Designing a nanobody against a bacterial PIN domain-containing protein

The target, a bacterial PIN domain-containing protein: MNLLLDTQIMLWRLLHTATRELMATKHCLVSVASIWEVAIKYRLGKLAVDPTSFRDESLAAGATLLPINDAHAIETVRLPGIYEDPFDRLLIAQAGIEGLVAVSADARWDQYGIARRRP

The starting nanobody, numbered sequentially along its chain: QVQLVESGGGLVQPGGSLRLSCAASGFTFYDYLMIWVRQAPGKGPEWIAYINKSDPKNRDDSTKGRFTISRDNAKNTLYLQMTSLKPEDTALYYCARLDEDTNEIDYRGPGTQVTVSS

Co-folded model of the target and the binder:
Amino acid sequence: MNLLLDTQIMLWRLLHTATRELMATKHCLVSVASIWEVAIKYRLGKLAVDPTSFRDESLAAGATLLPINDAHAIETVRLPGIYEDPFDRLLIAQAGIEGLVAVSADARWDQYGIARRRP
Amino acid sequence: QVQLVESGGGLVQPGGSLRLSCAASGFTFYDYLMIWVRQAPGKGPEWIAYINKSDPKNRDDSTKGRFTISRDNAKNTLYLQMTSLKPEDTALYYCARLDEDTNEIDYRGPGTQVTVSS
């Protein structure tokens, strides 16, 4: 089972121990879109985790990076018109296109018709 | 009103030790994730350690084994014990409260300066 961790769950890996057990038993992916979201929030002063550290620690924890391709970006147009963060929409599109199970605490992701696992 | 006030910084020789304190008021301290962050001049902020109630997490790479976070919930105080200090540890150190749902900093203190120099 290949899991796509949302940005918040991977940040929890860096800040909390509970996500470490999930990653030890499953193959986990972290999107390049999450790195970009971290970069924006870091520059705004909302996060103290810089994007390079986020990437490096994700890889050190055993995650695989999932690049963004054109199909991922295009698929976002087909998602329902729910008020959602554009990064969340891209992660949801990637999960659907790549056949991944999303790991997110946000139950609103269930409305997009993808497989979701609670963290 | 939420307040966080750091103290305990200063000038220290390489190899020295400091204990930073962060006095918290205006919220239920025990309920919140607290974090220490440092920022050197001309550089971005760098998280050092956080603590959830009693469960600390120290950052492994740059401060490995030298810095220890703790809290005293009865005194509404967060601590950072720093040992084996190096010149590259020179920075403004501040504490911050994290929003549990977003992991974003919602309040921070003004910081206390740590300078490690001969």

All structures and binding effects here are computed rather than measured, and may be mistaken.

1. Problem: Is Y50→L + T102→L + N103→D predicted to bind better than, worse than or the same as the starting design, our baseline? Solution: Worse. In the baseline, binder Y50 and N103 rest against target L15, with Y50 also hydrogen-bonding to its backbone, while T102 grazes target Q8. Leucine cannot make Y50's bond, but the design has no reliable placement, so the cause is uncertain.

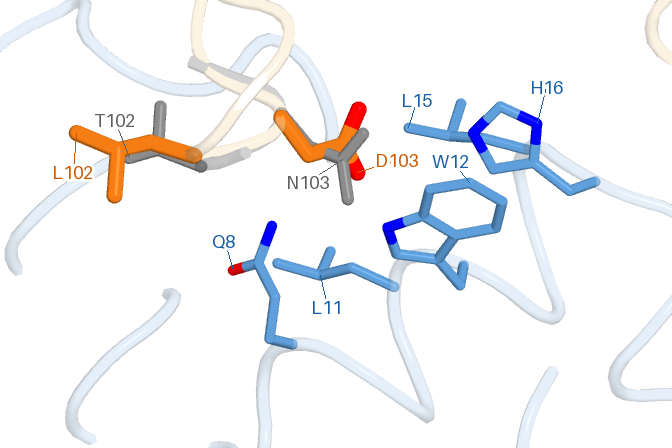
N103→D and T102→L on the earlier pose near target Q8, W12 and L15, with old side chains gray, new ones orange and target residues blue. Dashes in these pictures mark polar contacts in a single prediction; the description keeps to bonds found in a majority of the models.

2. Problem: Might Y50→W + T102→S + E104→D be expected to bind more poorly? Solution: Yes, poorer binding is expected. Binder E104 forms a salt bridge with target K41 and lies against target K46 and L47. The shorter aspartate may cover less of this patch, and tryptophan may crowd target L15, but no dependable structure shows either effect.

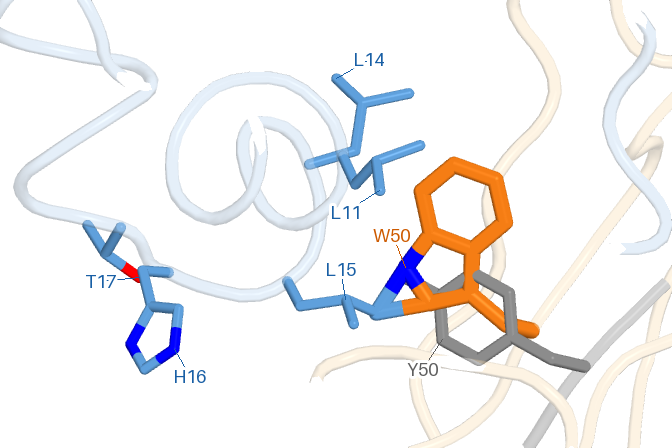
Y50→W beside target L14, L15 and H16.

3. Problem: Before Y50→R + K57→H + I105→P goes on the order sheet, does it hurt predicted binding? Solution: Yes, predicted binding suffers. The backbone of binder I105 hydrogen-bonds with that of target K46, a pairing proline could disturb, and arginine brings charge toward the nonpolar target L15. Both explanations are inferences, since the new contacts are unresolved.

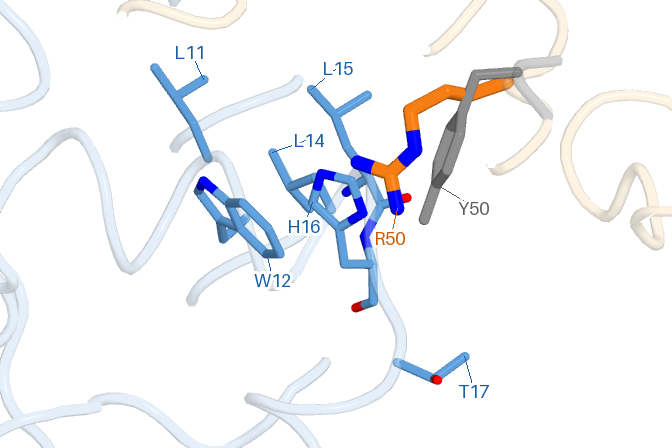
Y50→R on the earlier pose, near target L14, L15 and H16.

4. Problem: Does F29→I + K57→Y leave the target bound more firmly than the baseline does? Solution: Yes, more firmly in the prediction, and this becomes the baseline. Binder K57 in CDR2 sits near the similarly positive target R20, whereas tyrosine lies against target L14. Position 29 has no steady contact either way, so trading repulsion for packing is the likelier cause, though it is not isolated. Elsewhere, binder L33 gains target W12 and binder N103 leaves target L15.

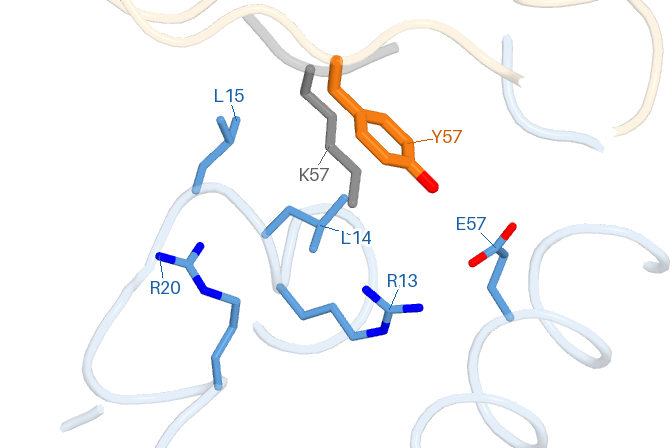
K57→Y among target L14, R20 and E57.

5. Problem: Is L98→V + N103→D better, worse or the same for binding? Solution: Predicted to be worse. Binder L98 and N103, both in CDR3, lean on target W12. A shorter side chain and a negative charge may suit that aromatic ring poorly, although the design cannot be placed with confidence.

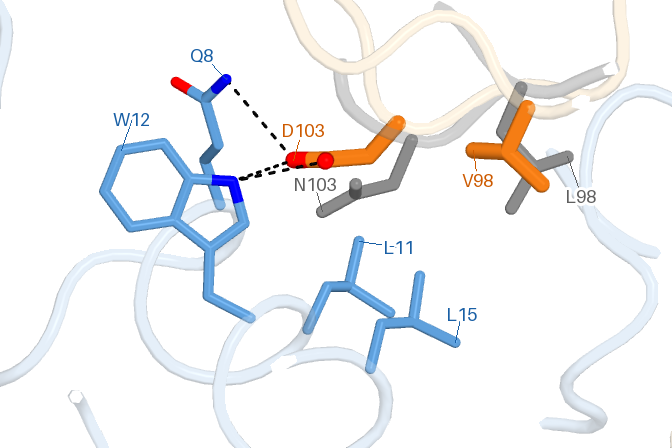
N103→D and L98→V near target L11, W12 and L15.

6. Problem: Might R59→S + L98→I be expected to weaken binding? Solution: Yes, much poorer binding is expected. Binder R59 hydrogen-bonds to target S53, which serine may be too short to reach, and isoleucine changes the shape offered to target W12. No trustworthy pose emerges to distinguish these possibilities.

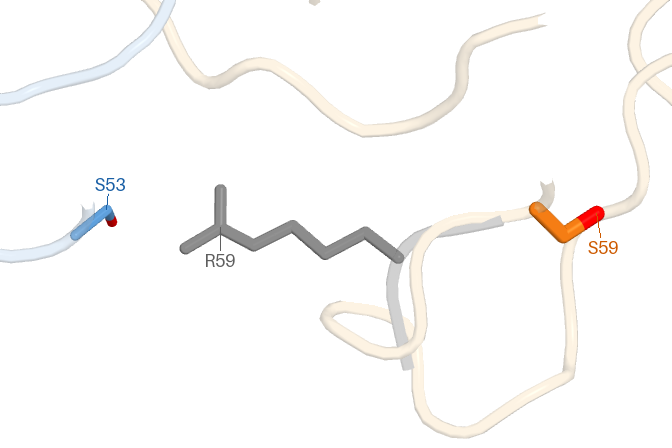
R59→S on the earlier pose, beside target S53.

7. Problem: Before ordering Y50→M + N103→L + I105→N, should we expect it to hurt binding? Solution: No, it is predicted to help, and all three replacements enter the baseline. Binder M50 keeps tyrosine's contacts with target L14 and L15, and N105 keeps the backbone bond to target K46. Binder L103 touches target L11 as well as W12, while binder E100 gains a backbone hydrogen bond to that tryptophan. Leucine plausibly suits this hydrophobic helix face better than asparagine, but the gain belongs to the combination.

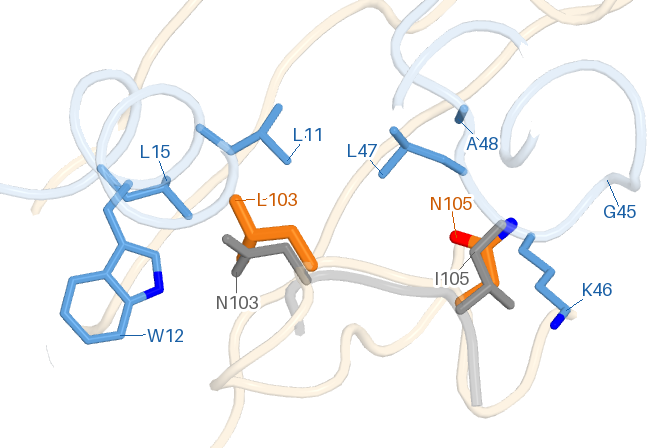
N103→L and I105→N with target L11, W12 and K46.

8. Problem: Does L33→T + N52→R + Y57→M hold the target more firmly? Solution: No, far less firmly, by prediction. Binder L33 and N52 both touch target L15, while Y57 meets target L14 and hydrogen-bonds to target E57. The new arrangement is uncertain, but polar threonine and charged arginine may be poor neighbours for the target's leucine.

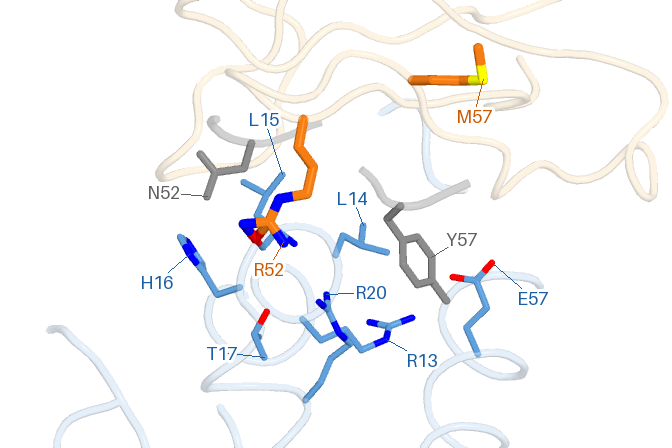
N52→R and Y57→M near target L14, L15 and E57.

9. Problem: Is Y57→I better than, worse than or the same as the baseline? Solution: Predicted to be better, and it is carried forward. Isoleucine gives up the hydrogen bond to target E57 but touches both target L14 and L15, suggesting that nonpolar fit matters more here. Binder R59 and N105 gain hydrogen bonds to target S53 and G45 respectively, although binder W47 loses target S53 and E57, and M50 loses target L15.

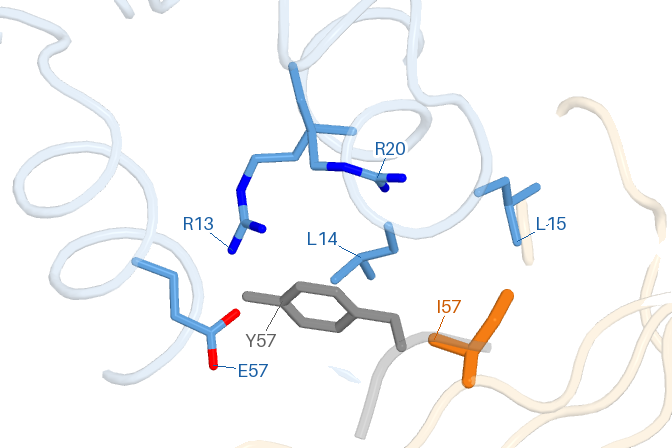
Y57→I beside target L14, L15 and E57.

10. Problem: Might N52→H + I57→Y + N105→I bind more poorly? Solution: Yes, poorer binding is expected. Binder H52 only brushes target W12 and H16, and I105 keeps the backbone pairing with target K46 while losing asparagine's side-chain bonds. Binder Y57 hydrogen-bonds to target R13 and E57 but loses target L15. Undoing the previous replacement may explain the decline, despite these added polar bonds.

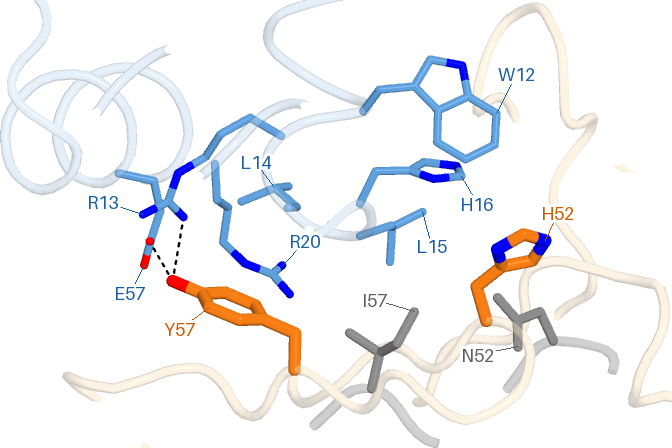
I57→Y and N52→H with target R13, L14, H16 and E57.

11. Problem: Before D55→T + N105→I + D106→E is ordered, does it look harmful to binding? Solution: No, it helps predicted binding and becomes the baseline. Binder positions 55 and 106 have no steady target contact before or after. Binder I105 retains the backbone pairing with target K46 but drops asparagine's bonds to the backbone of target G45 and K46. The contacts do not explain the gain.

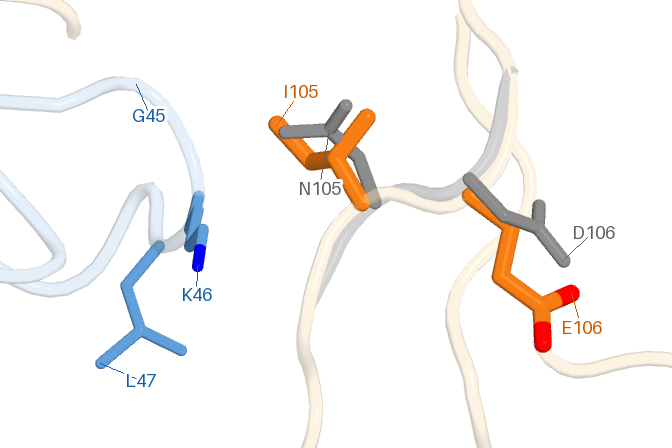
N105→I and D106→E by target G45, K46 and L47.

12. Problem: Does L33→P leave the target more firmly bound? Solution: No, less firmly in the model. This CDR1 position still touches target L15, and binder N52 joins it, but binder E104 no longer packs against target K41. Proline's rigid backbone may shift how the nanobody sits.

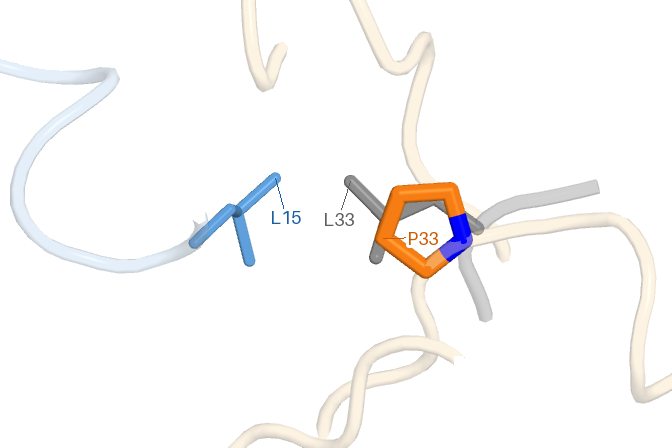
L33→P next to target L15.

13. Problem: Is R59→G + L103→A + I105→L better, worse or the same for binding? Solution: Predicted to be far worse. Binder R59 makes a salt bridge with target D50 and a hydrogen bond to target S53, while L103 covers target L11 and L15. Removing most of these two side chains probably sacrifices both anchors, though the design finds no convincing placement.

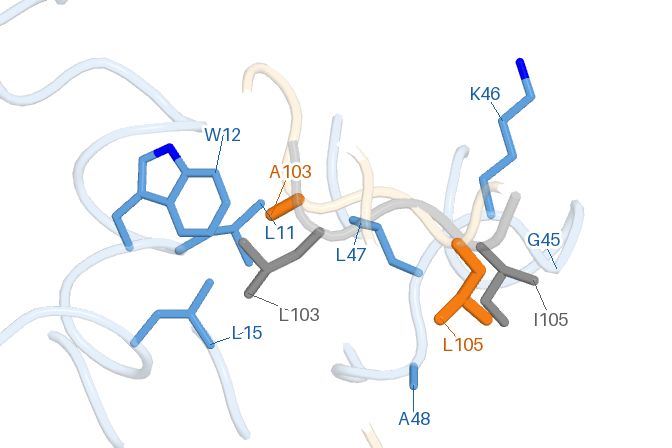
L103→A and I105→L near target L11, L15 and K46.

14. Problem: Might M50→F + E104→D + I105→L be expected to bind more poorly? Solution: Yes, far poorer binding is expected. Binder F50 adds contact with target L15, and L105 adds packing against target K46. Binder D104 keeps the salt bridge to target K41 but loses glutamate's packing against target K41 and K46. Side-chain length may matter here, as aspartate also appears in design 2, but neither design isolates it.

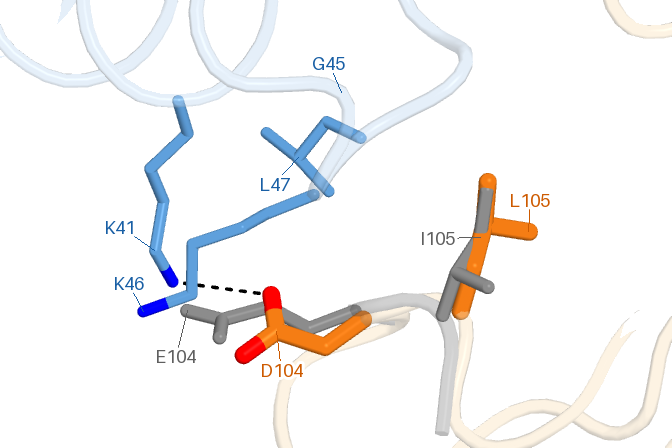
E104→D and I105→L with target K41 and K46.

15. Problem: Before D101→H goes on the order sheet, does it hurt binding? Solution: Yes, predicted binding suffers greatly. The backbone of binder D101 hydrogen-bonds to target W12, whereas histidine merely grazes target Q8. Binder L33 and W47 change contacts, M50 loses target L14, and R59 loses its bond to target S53. Aspartate may support a CDR3 shape on which the wider interface depends.

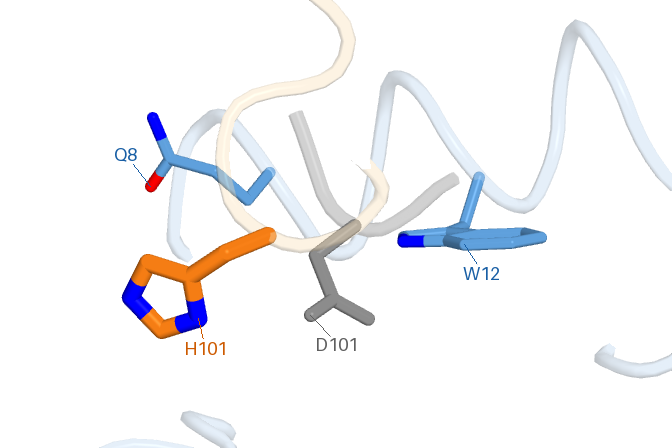
D101→H near target Q8 and W12.

16. Problem: Does I57→V + D101→A + T102→A hold the target more firmly than the baseline does? Solution: No, the modelled hold is far weaker. Binder V57 keeps target L15 and adds H16, while position 102 remains marginal. Binder A101 loses the backbone bond to target W12, and L33, W47 and M50 change contacts as in design 15. That resemblance suggests that losing aspartate matters more than the size of its replacement.

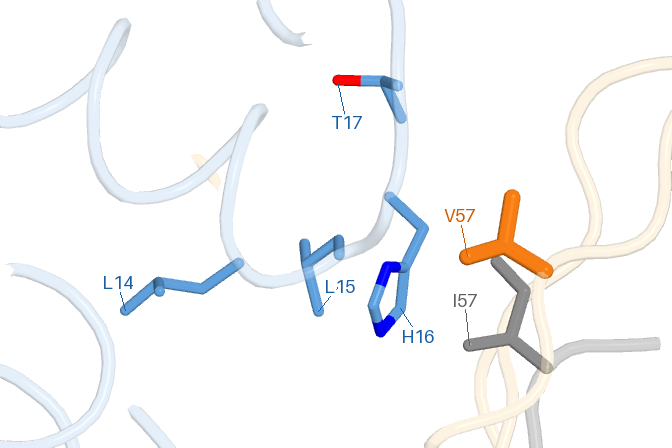
I57→V beside target L15 and H16.

The best design overall is design 11, which carries F29→I + Y50→M + D55→T + K57→I + N103→L + D106→E. It has a confidently modelled interface and is predicted to bind far better than the start.

Its sequence: QVQLVESGGGLVQPGGSLRLSCAASGFTIYDYLMIWVRQAPGKGPEWIAMINKSTPINRDDSTKGRFTISRDNAKNTLYLQMTSLKPEDTALYYCARLDEDTLEIEYRGPGTQVTVSS

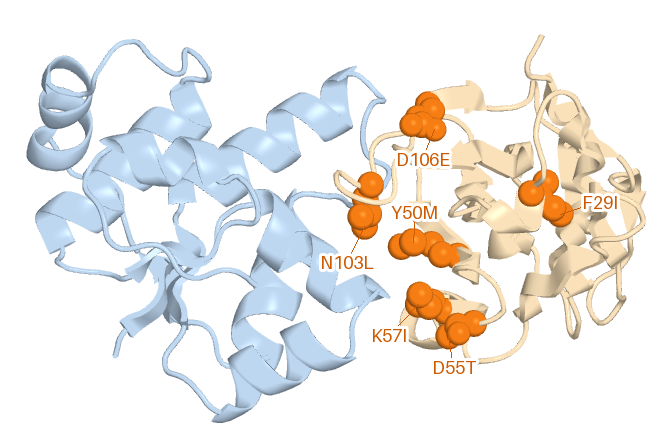
The whole final complex, with the target pale blue, the binder pale orange and side chains that differ from the start as orange spheres.

The predictions favor a binder that covers target L11, L14 and L15 with nonpolar side chains, here L33, M50, I57 and L103. Position 57 gives the cleanest evidence, with isoleucine preferred to a hydrogen-bonding tyrosine. Around this patch they favor aspartate at binder 101, whose backbone meets target W12, glutamate at 104 for target K41 and K46, and arginine at 59 for target D50 and S53. Binder 105 pairs with target K46 through its backbone and accommodates isoleucine or asparagine. The binder's framework residues V37, P45 and W47 meet target Y42, A48 and V49, though no design tests them.

The predictions disfavor replacing binder D101 or putting proline at 33. On the less direct evidence of combined replacements, they also disfavor shortening binder R59, L103 or E104, and placing charge against the target's leucine patch.